# Shaping a minibinder against a BTB domain-containing protein from Emiliania huxleyi

A helical methionine, flexible and hydrophobic, marked the binding site on this target, a BTB domain-containing protein from Emiliania huxleyi. Around it lay further hydrophobic side chains and loops bearing polar and charged residues.

Target sequence: MEQQAGSLGERVKLDIGGHRFTTSRTTLCARESMLATMFSGRHQIATDEDGYTFIDRDGRNFHHILNFLRTGEIMLPETEAARRELLAEADFYQFTALLEI

Starting minibinder, 84 residues: NNGERARREAVRQYLKGVVEEAKELAKKVKVNSEEVRQKLAKIKGEIAYASWVLYMQGELSSAKLKEIEDLLNSIARRLKELLQ

Co-folded model of the target and the binder:
């Protein structure tokens, strides 16, 4: 009834391989991806006791993905190795828009 | 294991349904191409999420999850070409 899933301003807490992030459902759903599906409101999402959803991936470059979703601009890491790692994460989450850059 | 087999079959049937939806979308080649692209991107997200759920439940290996990821990217490129 009232605890509706899908509130667009809802805070979302993510634990990506031990790196913790707080963002909004609106941000995560800004572009189609696995994350947009996950937080679409169509699925029940398990959290730990502190409210974090765990994703067993490398979180070292995840802030670049969040900032892209927040602003529409991507700040690529400076090294080729870090760029490859970021692209691997974009592939995993199925971020078509990020992969076009 | 019978429970594991039943779960695999349920995910297989879900994925089969999503693939059929993608095929129907491709048949609508005269439809607005941006609408088609948005539906494709949503379908990719649904399959990736379902596969990740199975991985987290121990029903899918990390290697199989990667195979699905690669298939989704390949299918998306192929459909994009067909809808040009």

Every structure here was computed, and the effect of each replacement was inferred from the modelled interface rather than measured.

That methionine, target Met34, initially lay against Ala48 and Trp52 of the binder's second helix, while the third helix reached target Asp91, Phe92, Gln94 and Glu100. Each mutant was made from, and compared with, the best binder so far, called the incumbent. All replacements were in the binder.

## 1. Glu46Asp/Tyr49Met

In helix 2, Glu46 touched target Thr37, formed a salt bridge with Arg42 and hydrogen-bonded to His43. Binder Tyr49 lay against target Thr37, Met38, His43 and Ile45.

With both replacements engineered in, the target was predicted to find the binder a looser partner. No reliable pose emerged. Aspartate may have been too short to reach its partners, or methionine a poor substitute for a broad ring.

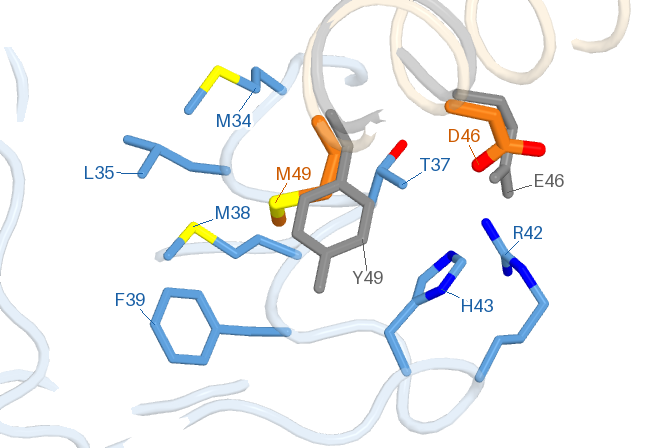
Glu46Asp/Tyr49Met on the earlier pose near target Thr37, Met38, Arg42 and His43, with old side chains gray, new ones orange and target residues blue. Each close-up shows one of several predicted models, with close polar atoms joined by dashes; only those that persist from model to model count as bonds in the text.

## 2. Ala41Lys/Asp70Glu

Ala41 in helix 2 rested against target Glu32, whereas Asp70 in binder helix 3 had no lasting contact.

Of the incumbent and this mutant, the better predicted binder was the incumbent. The mutant could not be placed with confidence. Lysine beside glutamate looks attractive, but a long side chain may not have fitted where a methyl group had sat.

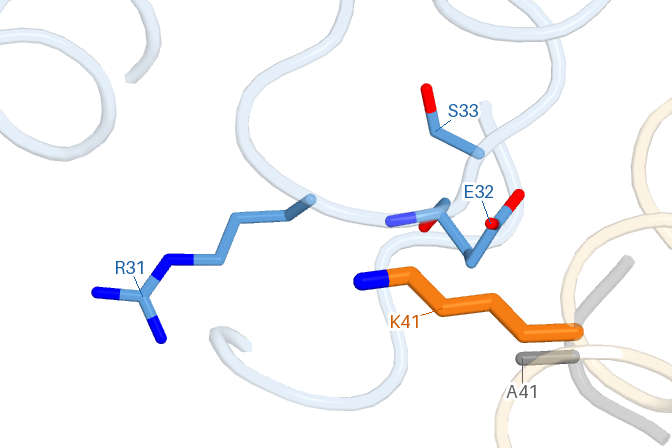
Ala41Lys on the earlier pose, beside target Arg31, Glu32 and Ser33.

## 3. Lys30Gly/Met56Asp

Lys30 and Met56 occupied binder loops, and neither touched the target consistently.

Owing to this pair, the modelled complex strengthened, and the mutant became the incumbent. The new residues made no steady contacts either, but binder Ala48 now packed against target Gln94, and binder Asn73 hydrogen-bonded to it. Hydrogen bonds to target Thr37 and His43 disappeared, as did packing against Ile45. Altered loops may have adjusted the seating of the helices, though the contacts did not clearly explain the gain.

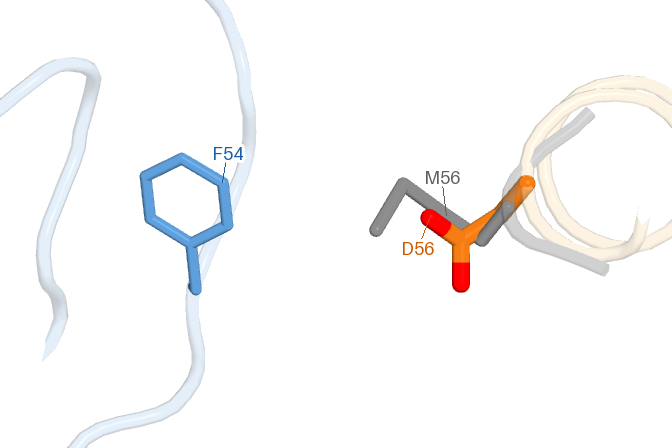
Met56Asp, shown with target Phe54.

## 4. Val29Ile/Asn32Asp

Val29 in helix 1 and Asn32 in a binder loop both lacked a regular partner on the target.

Under these replacements, the predicted interface became neither appreciably stronger nor weaker, so the incumbent stayed. Neither new residue engaged the target, and such modest changes outside the interface were probably easy to accommodate.

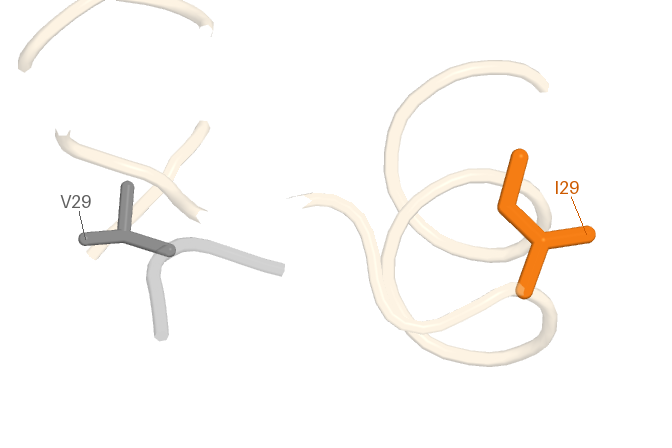
Val29Ile, with the old binder laid onto the new pose and no target residue near enough to draw.

## 5. Ala6Ile/Leu83Ser

Ala6 in helix 1 and Leu83 in helix 3 lay near the binder's two ends, without steady target contacts.

The pair left the binder's predicted hold far tighter, and it was carried forward alongside Lys30Gly/Met56Asp. Both new residues stayed off the interface. Elsewhere, binder Lys64 gained a hydrogen bond to the backbone of target Gln44, binder Glu67 gained one to target His43, and binder Tyr49 regained target Ile45. Binder Glu69 left the like-charged target Asp91, while binder Lys44 lost its bond to target Thr96. An indirect effect on helix packing seemed plausible, but neither replacement could be credited alone.

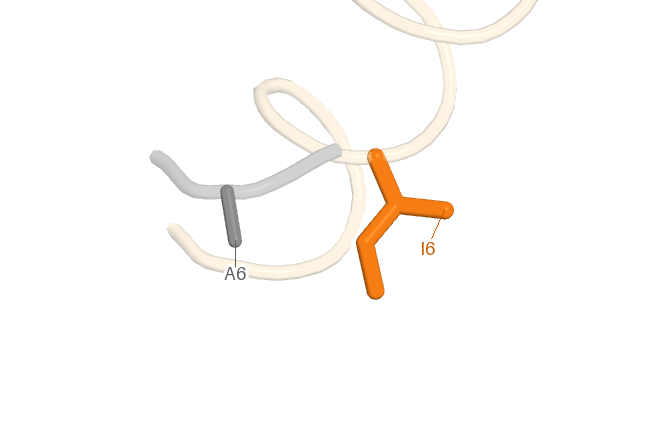
Ala6Ile, with the old binder laid onto the new pose and no target residue within drawing range.

## 6. Gly45Asn/Ala48Met

In helix 2, Gly45 grazed target Ser33, Met34, Thr37 and Gln94, and its neighbour Ala48 sat against target Met34 and Gln94.

Under these replacements, predicted affinity moved sharply downward, and no dependable pose remained. Small residues let a helix approach a surface closely, so the added bulk probably held it away.

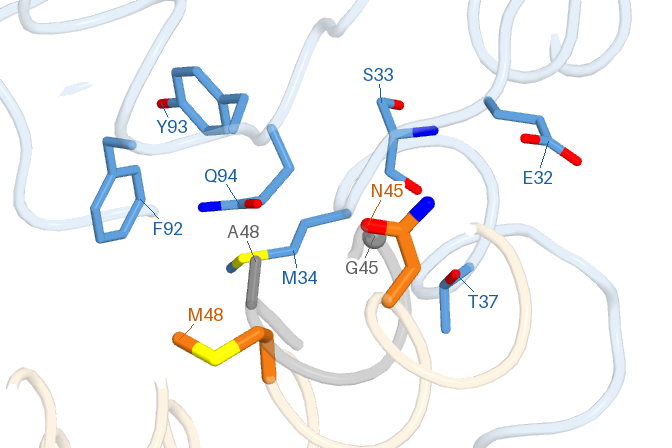
Gly45Asn/Ala48Met among target Ser33, Met34, Thr37, Phe92 and Gln94.

## 7. Arg37Ala/Tyr49Phe

Arg37 in helix 2 formed a salt bridge with target Glu100, and binder Tyr49 covered target Thr37, Met38, His43 and Ile45.

With this pair built in, the target was expected to find the binder a much looser partner. Phe49 kept the tyrosine's packing partners, but the salt bridge vanished and the pose shifted. Binder Lys64 and Glu67 lost target Gln44 and His43. New contacts, from binder Tyr14 to target His43 and from binder Lys44 to target Gln94 and Thr96, apparently did not compensate. Either the missing charge or the missing hydroxyl could have been responsible.

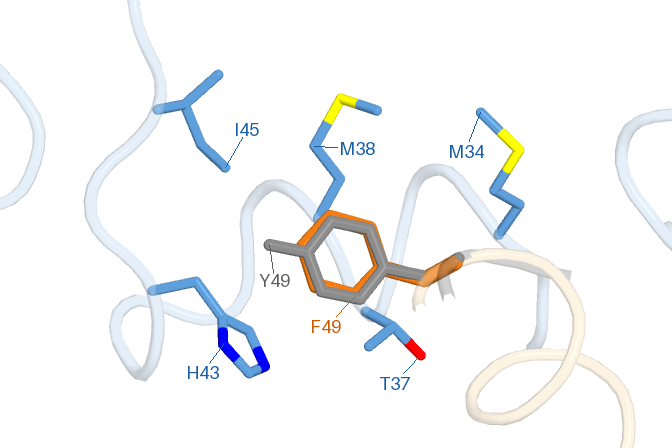
Tyr49Phe beside target Met34, Thr37, Met38, His43 and Ile45.

## 8. Lys44Glu/Gly45Phe

Both helix 2 residues touched only lightly, Lys44 at target Gln94 and Thr96, and Gly45 around target Met34 and Thr37.

Between incumbent and mutant, the better computed binder was the incumbent by far. The mutant had no trustworthy placement. Faint contact need not mean spare room: a ring replacing glycine probably collided with the target, although the charge reversal may also have mattered.

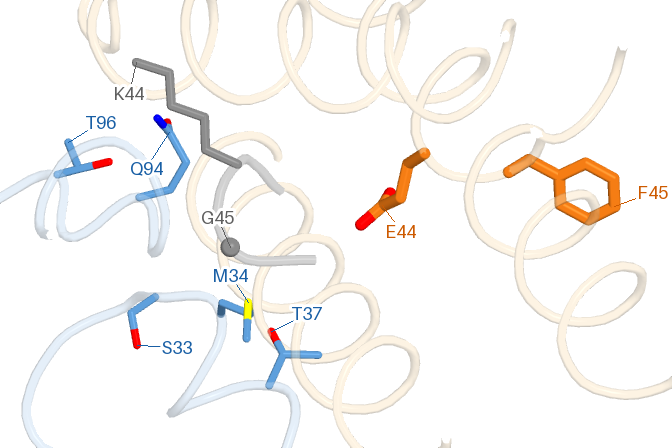
Lys44Glu/Gly45Phe on the earlier pose, near target Ser33, Met34, Thr37, Gln94 and Thr96.

## 9. Lys44Leu/Trp52Val

Lys44 brushed target Gln94 and Thr96, while Trp52, further along binder helix 2, lay on target Met34 and Met38.

Owing to these replacements, the modelled complex weakened greatly, and its arrangement became uncertain. Methionines pack well against aromatic faces, and valine probably could not cover the surface that the indole had.

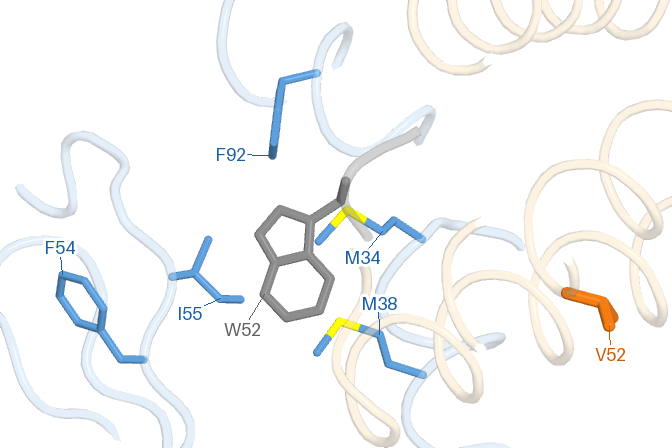
Trp52Val on the earlier pose, with target Met34, Met38, Phe54, Ile55 and Phe92.

## 10. Ala48Ile/Asp56Ile

Ala48 nestled against target Met34 and Gln94, and the binder's loop residue Asp56 just reached target Phe92.

Under this pair, the predicted interface became much weaker, with no settled pose. Branched isoleucine was probably too wide for the alanine's place, though the loop replacement's share could not be separated.

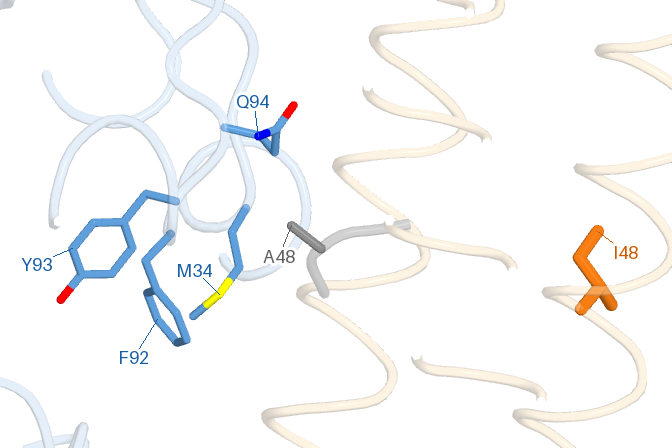
Ala48Ile on the earlier pose, facing target Met34, Phe92, Tyr93 and Gln94.

## 11. Glu46Ile/Ala48Gly

Glu46 paired with target Arg42, and the methyl group of binder Ala48 met target Met34 and Gln94.

These replacements left the computed hold far looser than the incumbent's, and the binder's position was unclear. Isoleucine cannot form a salt bridge, while glycine removes packing and tends to destabilize helices. Either loss might have sufficed.

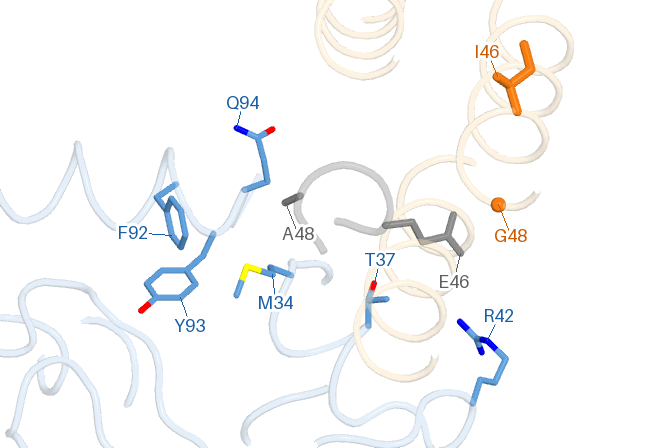
Glu46Ile/Ala48Gly on the earlier pose, near target Met34, Thr37, Arg42 and Gln94.

## 12. Tyr49Thr/Glu67Tyr

Tyr49 spanned target Thr37, Met38, His43 and Ile45, while Glu67 in binder helix 3 leaned on and hydrogen-bonded to the same histidine.

Under this pair, expected affinity fell steeply, and no convincing pose was found. Threonine was probably too small to span the patch, and a tyrosine on the neighbouring helix apparently could not stand in.

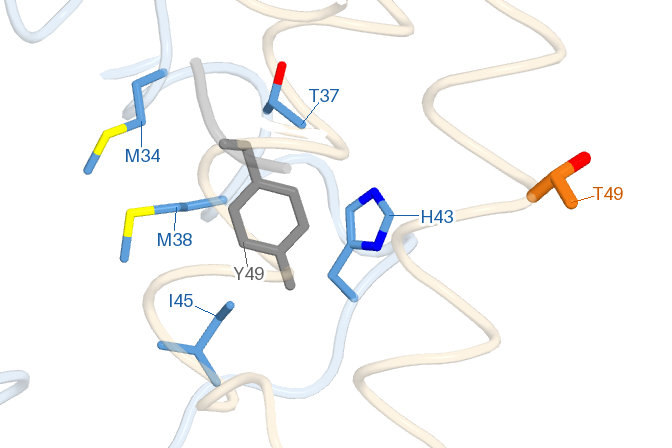
Tyr49Thr on the earlier pose, with target Thr37, Met38, His43 and Ile45.

## 13. Lys64Leu/Glu67Arg

From helix 3, Lys64 hydrogen-bonded to the backbone of target Gln44, and Glu67 to target His43.

Given these replacements, the target was predicted to find the binder a far looser partner. Neither new residue kept a steady contact, although binder Lys44 gained hydrogen bonds to target Gln94 and Thr96, and binder Trp52 reached target Phe92. This suggested that the polar attachment to the target's histidine loop mattered more than those gains.

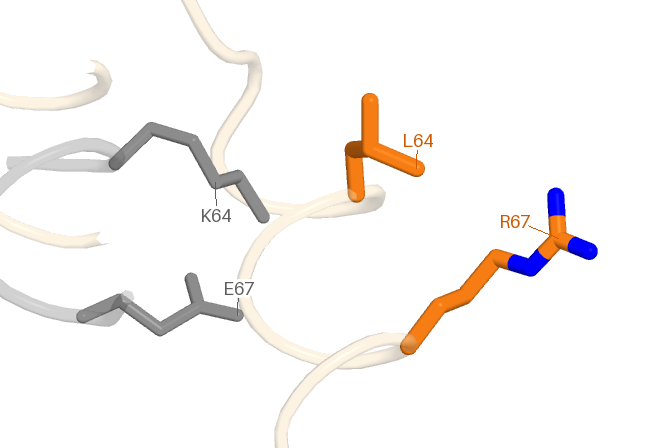
Lys64Leu/Glu67Arg, with the old binder laid onto the new pose and no target residue close enough to show.

## 14. Ala41Lys/Gln57Leu

Ala41 now touched target Glu32 and Thr96, while Gln57 in a binder loop had no regular partner.

Of the two designs, the incumbent was much the better predicted binder, and the mutant lacked a reliable pose. Lysine at position 41 had now fared poorly with different companions, which pointed to crowding there without proving it.

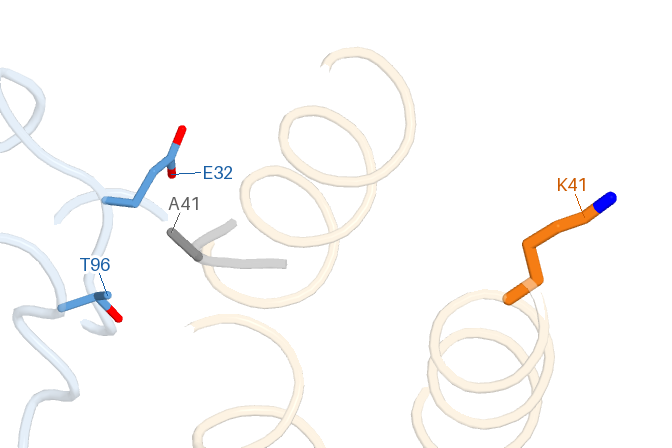
Ala41Lys on the earlier pose, near target Glu32 and Thr96.

## 15. Gly45Leu/Ala48Phe

Gly45 and Ala48, a helical turn apart, both faced target Met34 and Gln94.

Owing to this pair, the computed complex weakened severely and had no well-defined pose. Hydrophobic side chains suit methionine chemically, but as in mutant 6, there seemed to be no room for larger residues.

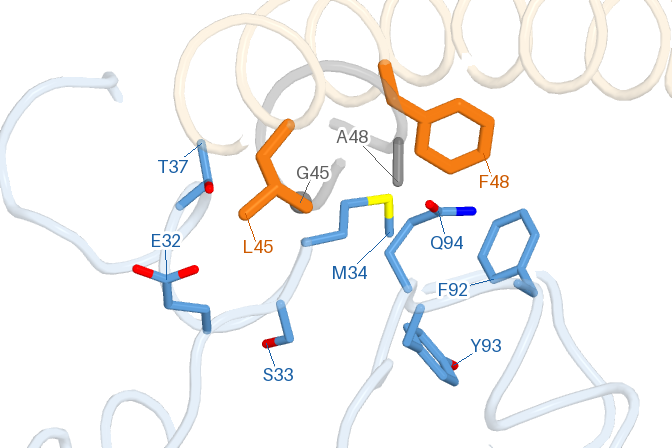
Gly45Leu/Ala48Phe amid target Ser33, Met34, Thr37, Phe92 and Gln94.

## 16. Tyr49Ile/Asp56Leu

Tyr49 rested on target Thr37, Met38, His43 and Ile45, and binder Asp56 skimmed target Phe92.

Under these replacements, the modelled interface became far weaker, leaving the placement in doubt. Hydrophobicity alone may not have replaced the ring's reach and flat shape, though losing the loop's charge could have contributed.

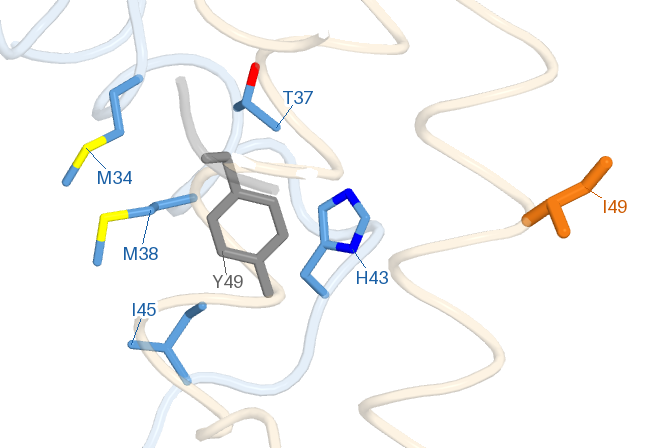
Tyr49Ile on the earlier pose, beside target Thr37, Met38, His43 and Ile45.

## 17. Gly45Pro/Tyr49Leu

Gly45 lay lightly over target Ser33, Met34, Thr37 and Gln94, while binder Tyr49 stretched from target Thr37 to Ile45.

The pair left the predicted hold much looser. In a shifted pose, Pro45 touched target Ser33, and Leu49 met target Met34, Thr37, Met38 and His43 but missed Ile45. Binder Glu46 and Trp52 gained contacts, whereas binder Lys64 lost target Gln44 and binder Ala41 lost target Thr96. Proline may have distorted the helix, and leucine's shorter reach may have added to the cost.

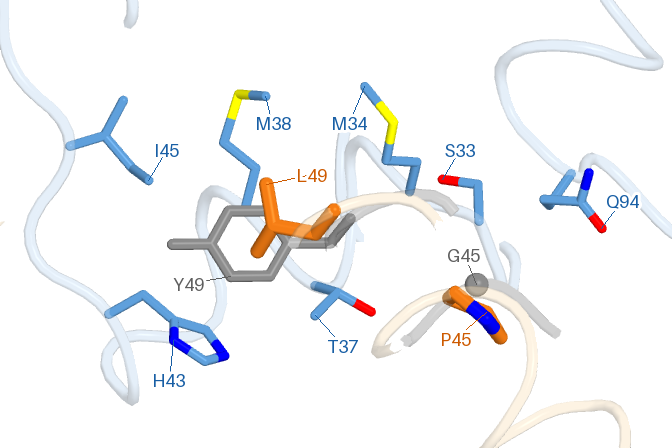
Gly45Pro/Tyr49Leu with target Ser33, Met34, Thr37, Met38, His43 and Ile45.

## 18. Gly45Tyr/Asp56Glu

Gly45 made glancing contact around target Met34, as binder Asp56 did with target Phe92.

Under this pair, computed affinity dropped a long way, and no credible pose emerged. Because the loop replacement kept its charge, the bulky ring at position 45 was the likelier cause.

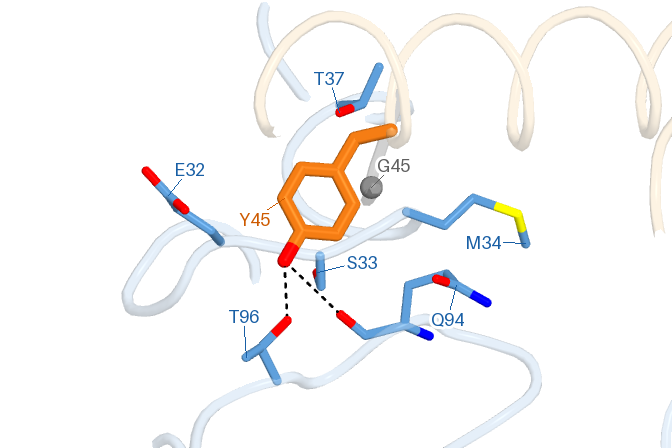
Gly45Tyr among target Glu32, Ser33, Met34, Thr37, Gln94 and Thr96.

## 19. Lys42Val/Glu67Pro

Lys42 in helix 2 touched target Glu32 and sat near the like-charged target Arg42. Binder Glu67 hydrogen-bonded to target His43.

With these replacements introduced, the target was expected to find the binder a far looser partner. Val42 still met target Glu32 without the charge repulsion, and binder Trp52 gained target Ile55. However, Pro67 made no steady contact, binder Lys64 lost target Gln44, and binder Arg37 lost target Glu100. Proline probably disturbed helix 3 as well as removing a hydrogen bond.

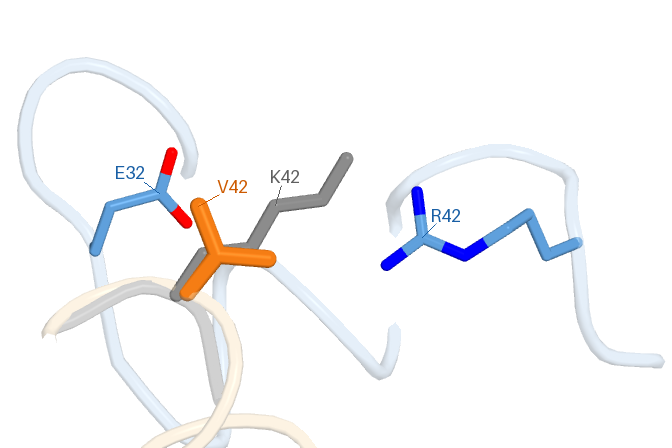
Lys42Val beside target Glu32 and Arg42.

## What the target wanted from a binder

The best design overall was mutant 5, carrying Ala6Ile/Lys30Gly/Met56Asp/Leu83Ser. It was predicted to bind far better than the start, with a confidently modelled interface.

Final sequence: NNGERIRREAVRQYLKGVVEEAKELAKKVGVNSEEVRQKLAKIKGEIAYASWVLYDQGELSSAKLKEIEDLLNSIARRLKELSQ

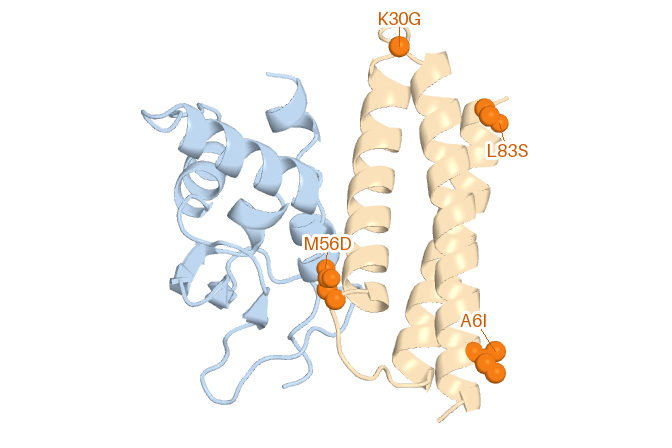
The final complex, with the target pale blue, the binder pale orange and side chains that differ from the start as orange spheres.

The predictions favored a close-fitting helix 2, with small binder residues Ala41, Gly45 and Ala48 facing the surface around target Glu32, Met34 and Gln94. Beside them, they favored large aromatics: binder Tyr49 across target Thr37, Met38, His43 and Ile45, and binder Trp52 on target Met34 and Met38.

Around this core, the preferred design had salt bridges from binder Arg37 and Glu46 to target Glu100 and Arg42, respectively, and hydrogen bonds from binder Lys64 and Glu67 to the target's Gln44 backbone and His43.

Because replacements came in pairs, each position's preference remained an inference. Still, the predictions argued against enlarging the small residues, shrinking the aromatics, removing the polar partners or putting proline into the contacting helices. They favored keeping that face intact and varying the binder's loops and outlying helix positions, where the gains arose.